# Designing a minibinder against a Hyphomicrobiales acylphosphatase

A tryptophan sits on a helix of this acylphosphatase from Hyphomicrobiales, offering a partner both a broad ring and a hydrogen bond donor. Beside it, valines and leucines form a hydrophobic patch between helix and strands, bordered by aspartates.

Target sequence: MTTDPLTVHVAIEGRVQGVGYRAWCADEAAARDLSGWVRNVTGGAVEAVFTGPSDSVVDMLDALWHGPPFARVSLIRDLEAAEPASGAFAVRESA

The starting design is an 85-residue minibinder that meets this surface with its first two helices.

Starting sequence: SEEELERRKKQMKAIVKKFKPVIKDAKKKGDKERGRRAIQTLRIVLRRQLKDSDLGEEFAEKLKDDMDFDEILEVLDEEIERLEQ

All structures and outcomes here are computed rather than measured, and reflect how favorably a model judges each mutant's predicted interface. Changes are always made in the binder, on the best design so far, and target residues are identified as such.

1. What follows from p.Lys18Glu in helix 1 with p.Arg37Leu, p.Arg47Lys and p.Arg48Leu in helix 2? Predicted affinity falls sharply, and the starting design stays. The model cannot place this mutant reliably, so only the old contacts offer clues. Arg48 made a salt bridge to target Asp78 and a hydrogen bond to the backbone of target Leu79, and leucine can make neither. Losing positive charge near an acidic surface may add to the cost.

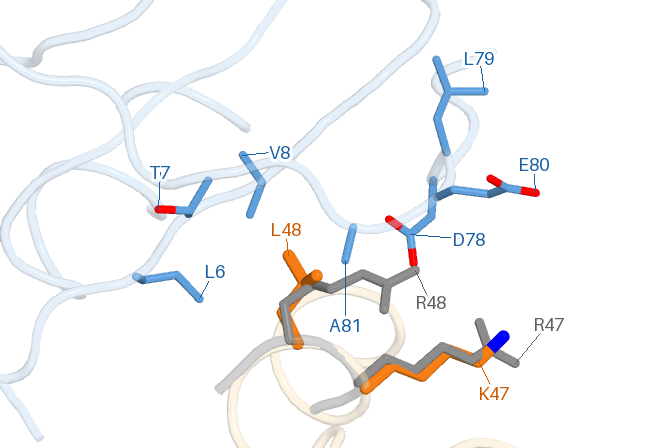
Changes p.Arg48Leu and p.Arg47Lys are laid onto the earlier pose near target Val8 and Asp78, with old side chains gray, new ones orange and target residues blue. In every panel, a dashed line is a polar contact in that particular model; the text goes by what most predictions agree on, which may be fewer bonds.

2. How does the binder fare with p.Gln11Glu, p.Phe19Leu, p.Gln40Met and p.Thr41Lys? It ranks far lower, and the mutant is dropped. Gln11 hydrogen bonded to target Asp4, whereas Glu11 confronts it with a like charge. Leu19 loses the contact Phe19 had with target Val58. Met40 reaches target Ile76 and Lys41 pairs with target Asp62, but these additions apparently fail to compensate.

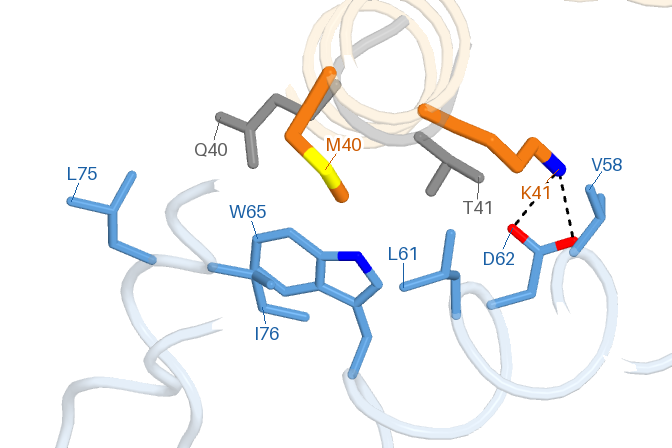
Changes p.Thr41Lys and p.Gln40Met appear with target Leu61, Asp62 and Trp65.

3. What about two larger rings, p.Phe19Trp and p.Ile44Phe, together with p.Arg48Thr? This mutant is far less likely to bind, by the model, and is discarded. No dependable arrangement of the complex emerges. Phe19 rested against target Val58 and Ile44 against target Val8 and Asp78, so extra bulk may crowd the interface, while threonine cannot replace the salt bridge of Arg48.

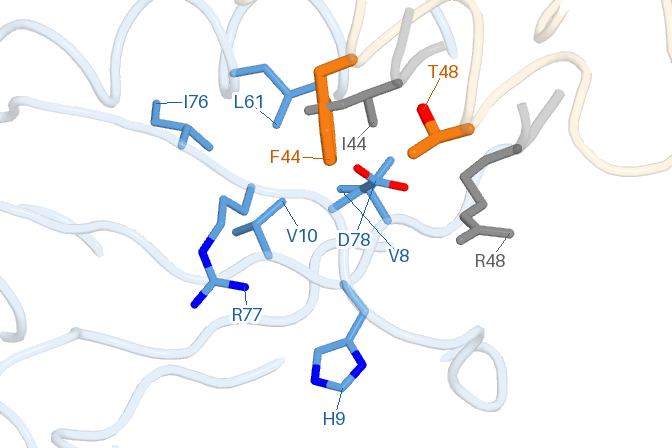
Changes p.Ile44Phe and p.Arg48Thr are shown near target Val8, Ile76 and Asp78.

4. Does p.Arg8Lys, alone in helix 1, make a difference? The ranking is about the same, so the change is not kept. Neither side chain holds a steady contact with the target, and both carry a positive charge.

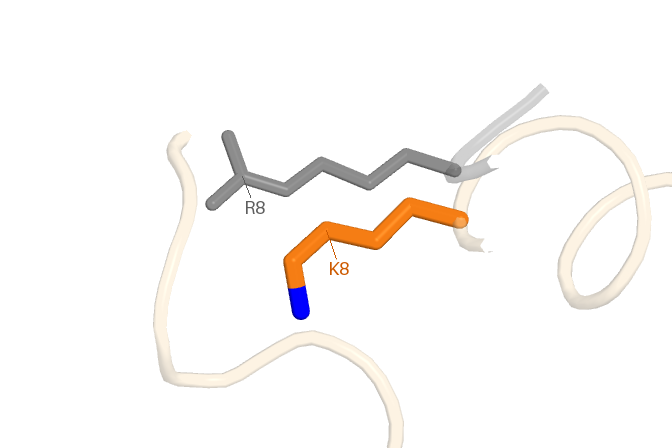
Change p.Arg8Lys has no target residue near enough to draw.

5. And p.Gln11Thr, one turn along that helix? Computed binding stays roughly level, and Gln11 remains. The shorter threonine only grazes target Asp4 instead of hydrogen bonding to it, and binder Gln40 slips off target Trp65. Neither contact seems decisive in this design.

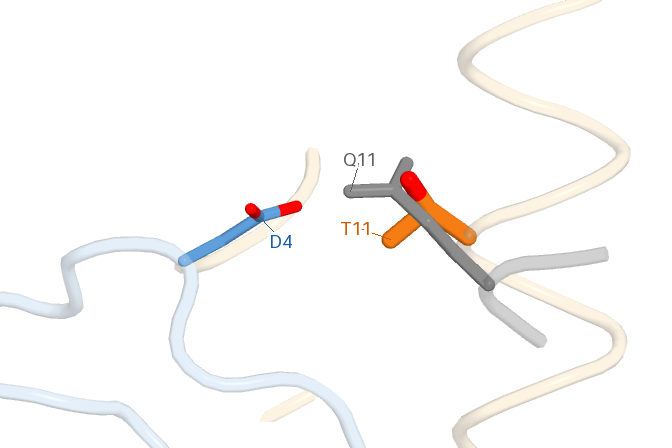
Change p.Gln11Thr is drawn beside target Asp4.

6. What happens when p.Ile15Trp and p.Lys18Ala accompany p.Ile44Val and p.Val45Ile? The mutant underperforms badly in silico and is set aside. Its placement is too uncertain for contacts to be read. Previously Ile15 and Lys18 touched target Met1, while Ile44 and Val45 covered target Leu6, Val8 and Val58. All the replacements are largely nonpolar, which suggests that shape matters as well as hydrophobicity.

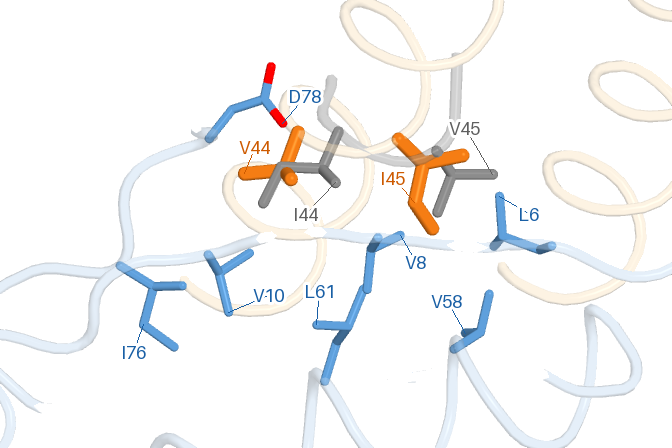
Changes p.Ile44Val and p.Val45Ile appear among target Leu6, Val8, Val58 and Leu61.

7. What does p.Arg37Gln do by itself in helix 2? Predicted affinity rises, making this the best design so far. Glutamine lies against target Trp65 as arginine did, and binder Thr41 gains a hydrogen bond to that tryptophan. A shorter, neutral side chain may let the helix settle more comfortably around the ring.

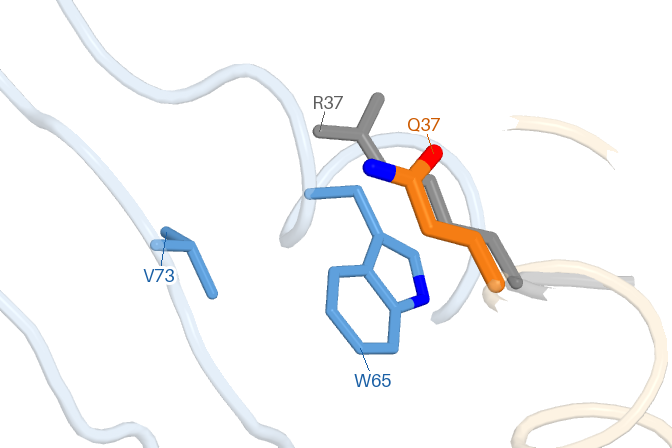
Change p.Arg37Gln is shown with target Trp65 and Val73.

8. With Gln37 carried forward, how does p.Arg48Lys compare? It ranks lower, so arginine stays. Lysine preserves the salt bridge to target Asp78 and the bond to the backbone of target Leu79. However, binder Ile44 leaves target Val8, and binder Gln49 loses its bond to the backbone of target Pro5. The side chain here seems to influence how its neighbors sit, even when charge is conserved.

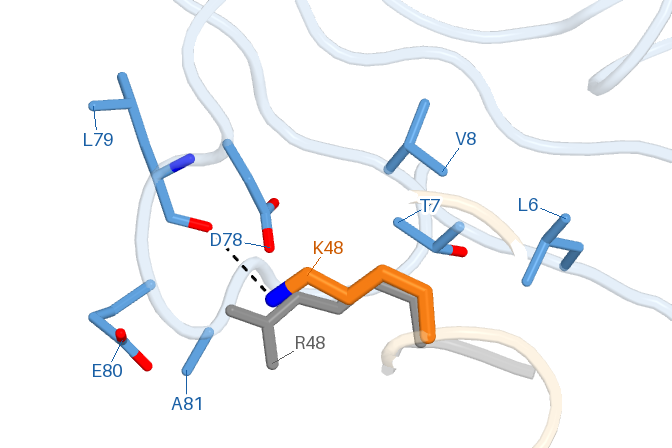
Change p.Arg48Lys lies beside target Val8, Asp78 and Leu79.

9. What is the effect of p.Lys10Phe in helix 1? Predicted affinity is essentially unchanged, and the change is left behind. Lys10 leaned on target Met1, while phenylalanine finds no lasting partner. That contact at the tip of the target chain probably contributes little.

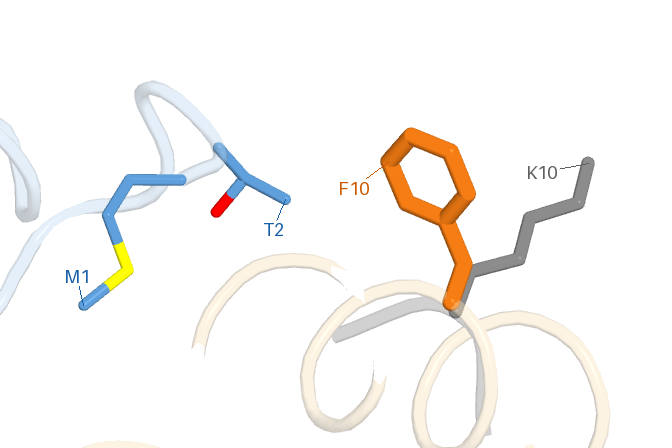
Change p.Lys10Phe appears with target Met1 and Thr2.

10. Where do p.Gln11Ile, p.Arg36Trp, p.Ile44Asn and p.Gln49Ile lead? Computed binding goes down steeply, and none is retained. Asn44 bonds to the backbone of target Ile76 but gives up the hydrophobic contact with target Val8. Ile49 loses the hold Gln49 had on target Pro5, Leu6 and Ser54, Ile11 touches target Asp4 without bonding, and Trp36 stays clear of the target. Poorer coverage of the hydrophobic patch is a plausible cause.

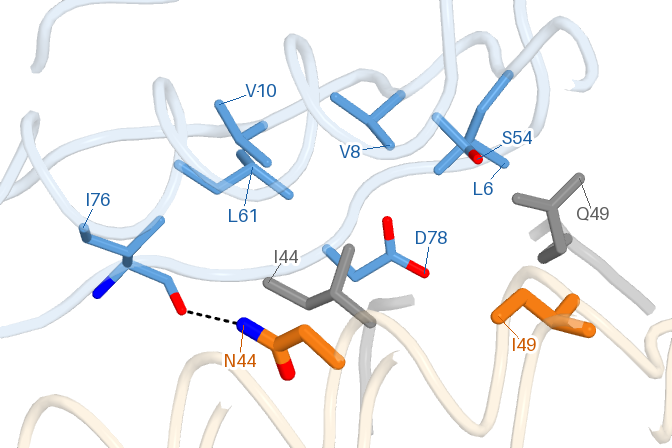
Changes p.Ile44Asn and p.Gln49Ile are drawn with target Leu6, Val8 and Ile76.

11. How do p.Gln11Met, p.Arg47Val, p.Arg48Asn and p.Gln49Met play out together? The mutant ranks about level with the best design so far and does not replace it. Asn48 still meets target Val8 and trades the salt bridge with target Asp78 for a hydrogen bond. Met49 lies against target Met1, Leu6 and Ser54, while Met11 and Val47 make only glancing contact. In this company, position 48 apparently manages without a charge.

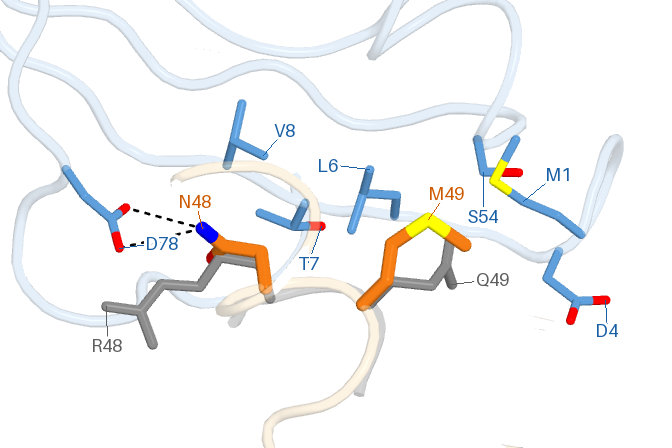
Changes p.Arg48Asn and p.Gln49Met appear near target Leu6, Ser54 and Asp78.

12. What should we expect of p.Lys10Arg, p.Arg34Lys, p.Arg36Met and p.Arg48Tyr? The mutant is less likely to bind, by the model, and is dropped. Tyr48 hydrogen bonds to the target backbone at His9, Leu79 and Glu80. Yet the salt bridges from Arg48 to target Asp78 and from Arg34 to target Asp62 both vanish, and binder Ile44 shifts from target Val8 to Val10. Those losses may outweigh the new bonds.

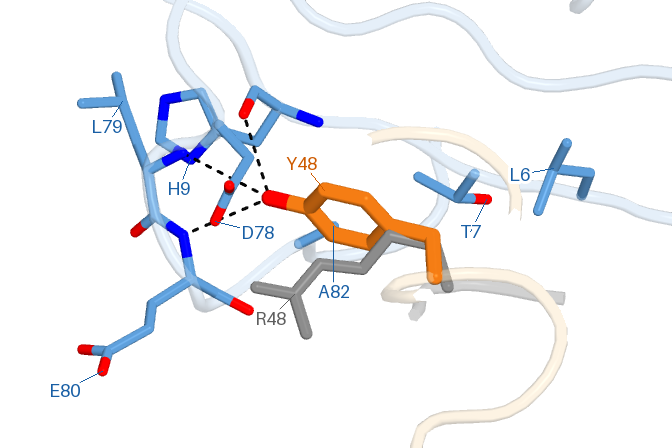
Change p.Arg48Tyr is shown with target His9, Asp78, Leu79 and Glu80.

13. What if p.Arg7Tyr, p.Gln11Met and p.Arg48Val join the reversion p.Gln37Arg? Predicted affinity falls a long way, and the set is rejected. Tyr7 takes over from position 11 in bonding to target Asp4. Val48 touches target Leu6 and Val8 but offers target Asp78 no polar partner, and binder Arg34 parts from target Asp62. Undoing the earlier gain at position 37 probably contributes too.

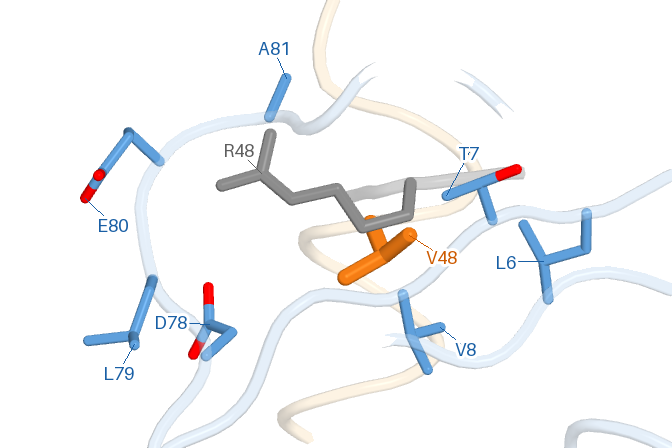
Change p.Arg48Val sits near target Leu6, Val8 and Asp78.

14. Which way do p.Gln11Tyr, p.Lys18Arg, p.Arg36Tyr and p.Gln37Gly move the design? It underperforms in silico, so nothing is carried forward. Arg18 adds a salt bridge with target Asp55 to the one lysine made with target Asp59, and Tyr11 bonds to target Ser54 in place of Asp4. Gly37, though, scarcely reaches target Trp65. That lost contact, along with glycine's tendency to loosen helices, may explain the decline.

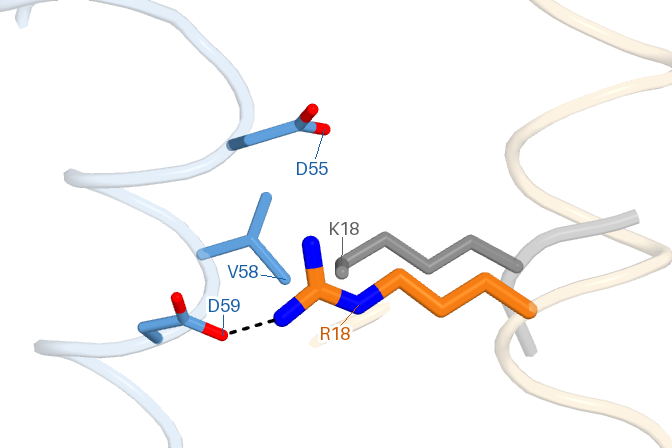
Change p.Lys18Arg appears with target Asp55, Val58 and Asp59.

15. What comes of p.Gln11Phe, p.Ile44Ala, p.Arg48Val and p.Gln49Lys? The mutant ranks much lower and is discarded. Ala44 no longer reaches target Val8, and Val48 cannot pair with target Asp78. Phe11 and Lys49 also lack the hydrogen bonds the glutamines made to target Asp4, Pro5 and Ser54. With packing and polar contacts lost together, no single change can be blamed.

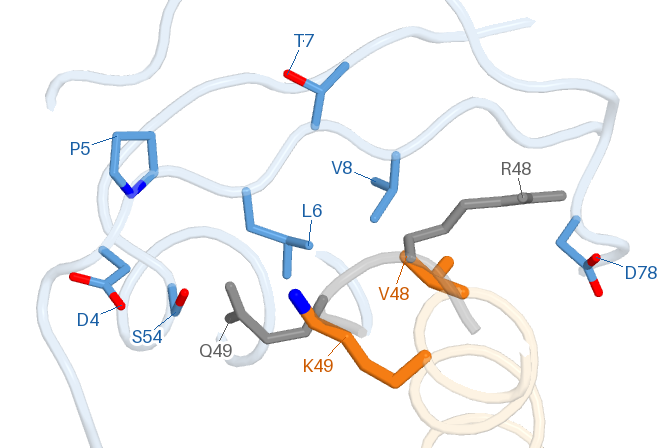
Changes p.Arg48Val and p.Gln49Lys are drawn near target Pro5, Leu6, Val8 and Asp78.

16. How does helix 2 take to p.Gln40Asn, p.Thr41Ile and p.Gln49Leu? Computed binding goes up, and this becomes the best design so far. Asn40 keeps the contact with target Trp65 and adds hydrogen bonds to it and to the backbone of target Ile76. Ile41 gives up threonine's hydrogen bond but spreads across target Leu61, Asp62 and Trp65, while Leu49 retains only target Leu6. In helix 1, Gln11 switches to target Ser54 and Arg8 pairs with target Asp4, though binder Glu4 also nears that acid. A snugger fit around the tryptophan is a likely reason for the gain, but the three changes are not separated.

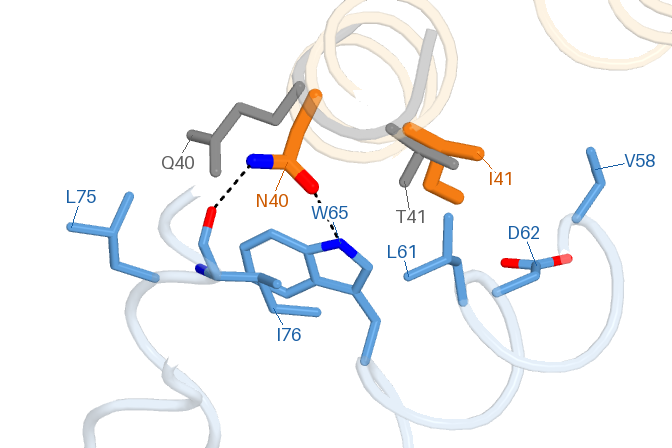
Changes p.Thr41Ile and p.Gln40Asn appear beside target Leu61, Trp65 and Ile76.

17. On that new base, what do p.Arg8Lys, p.Gln11Thr, p.Lys18Arg and p.Arg48Asn bring? The mutant outperforms its parent in silico, and all four enter the best design so far. Lys8 replaces the salt bridge to target Asp4 with a backbone hydrogen bond, Thr11 bonds to the same aspartate, and binder Glu4 no longer crowds it. Arg18 forms a salt bridge with target Asp59, which Lys18 only brushed in the parent. Asn48 hydrogen bonds to target Asp78, and binder Ile44 gains target Leu61. The first two changes made little difference singly, so the benefit may come from the others or from the new context.

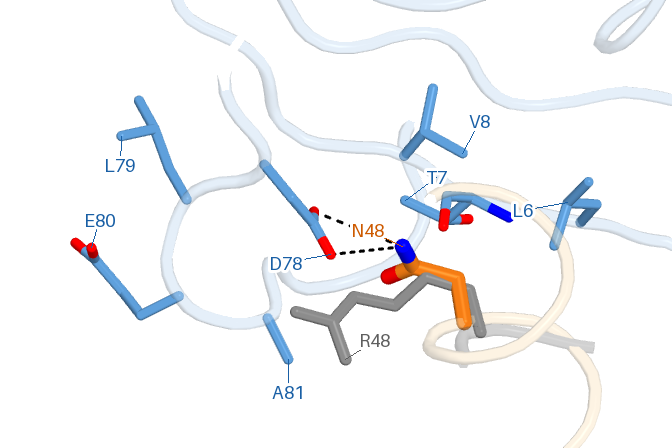
Change p.Arg48Asn is shown with target Val8 and Asp78.

18. What results from p.Lys8Ala, p.Arg18Lys and p.Asn40Phe, plus p.Met67Leu in a loop? Predicted affinity falls markedly, and the mutant is not kept. Phe40 lies against target Trp65, Ile76 and Arg77 but cannot supply asparagine's hydrogen bonds, and Ala8 all but loses target Asp4. Lys18 preserves the salt bridge to target Asp59 and Leu67 has no steady target contact, so the missing hydrogen bonds are the likelier explanation.

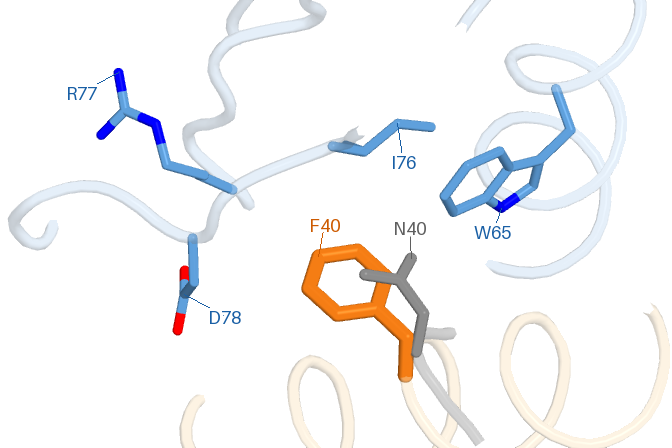
Change p.Asn40Phe lies beside target Trp65, Ile76 and Arg77.

19. What about p.Asn40Ser on its own? The ranking hardly moves, and Asn40 stays. Serine still touches target Trp65 and bonds to the backbone of target Ile76. It lacks the hydrogen bond to the tryptophan, which therefore seems dispensable.

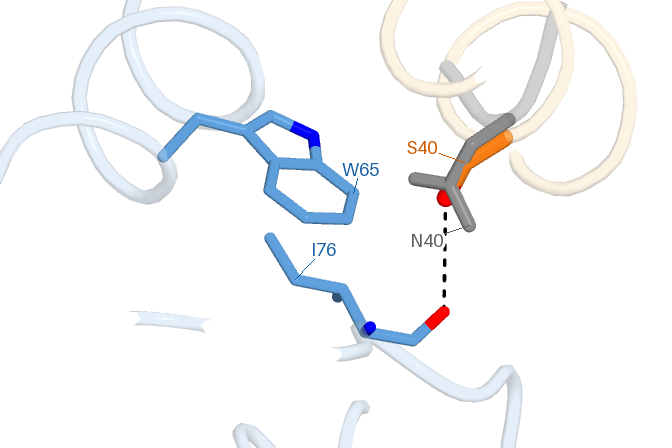
Change p.Asn40Ser appears with target Trp65 and Ile76.

The best design overall is mutant 17, which ranks far above the start and has a confidently predicted interface. It carries p.Arg8Lys, p.Gln11Thr, p.Lys18Arg, p.Arg37Gln, p.Gln40Asn, p.Thr41Ile, p.Arg48Asn and p.Gln49Leu.

Final sequence: SEEELERKKKTMKAIVKRFKPVIKDAKKKGDKERGRQAINILRIVLRNLLKDSDLGEEFAEKLKDDMDFDEILEVLDEEIERLEQ

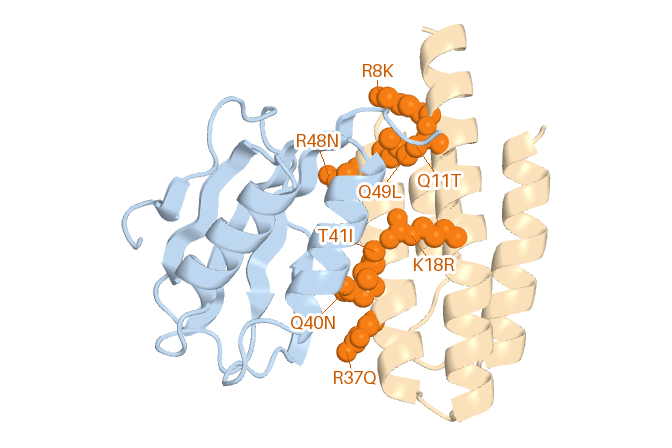
The whole final complex shows the target in pale blue, the binder in pale orange and side chains that differ from the start as orange spheres.

What, then, does this target want from a binder? The predictions favor an aliphatic core on helix 2, where Ile41, Ile44, Val45 and Leu49 cover target Leu6, Val8, Val10, Val58, Leu61 and Ile76, supported by Ile15 and Phe19 from helix 1. Beside target Trp65 they favor neutral polar side chains: glutamine at position 37, and asparagine or serine at 40 to reach the target backbone. Around the acidic border they favor positive charges and hydrogen bond donors, with Arg7, Lys8 and Thr11 at target Asp4, Arg18 at target Asp59, Arg34 at target Asp62 and Asn48 at target Asp78.

The warnings come mostly from combined changes and are less certain. Every mutant that replaces Ile44 ranks far lower, as do those with methionine or phenylalanine at position 40, or leucine, valine or threonine at 48. Lysine and tyrosine at 48 accompany more moderate losses. The predictions also argue against glycine at 37, and against glutamate at 11 or 18, where it would face the target's aspartates.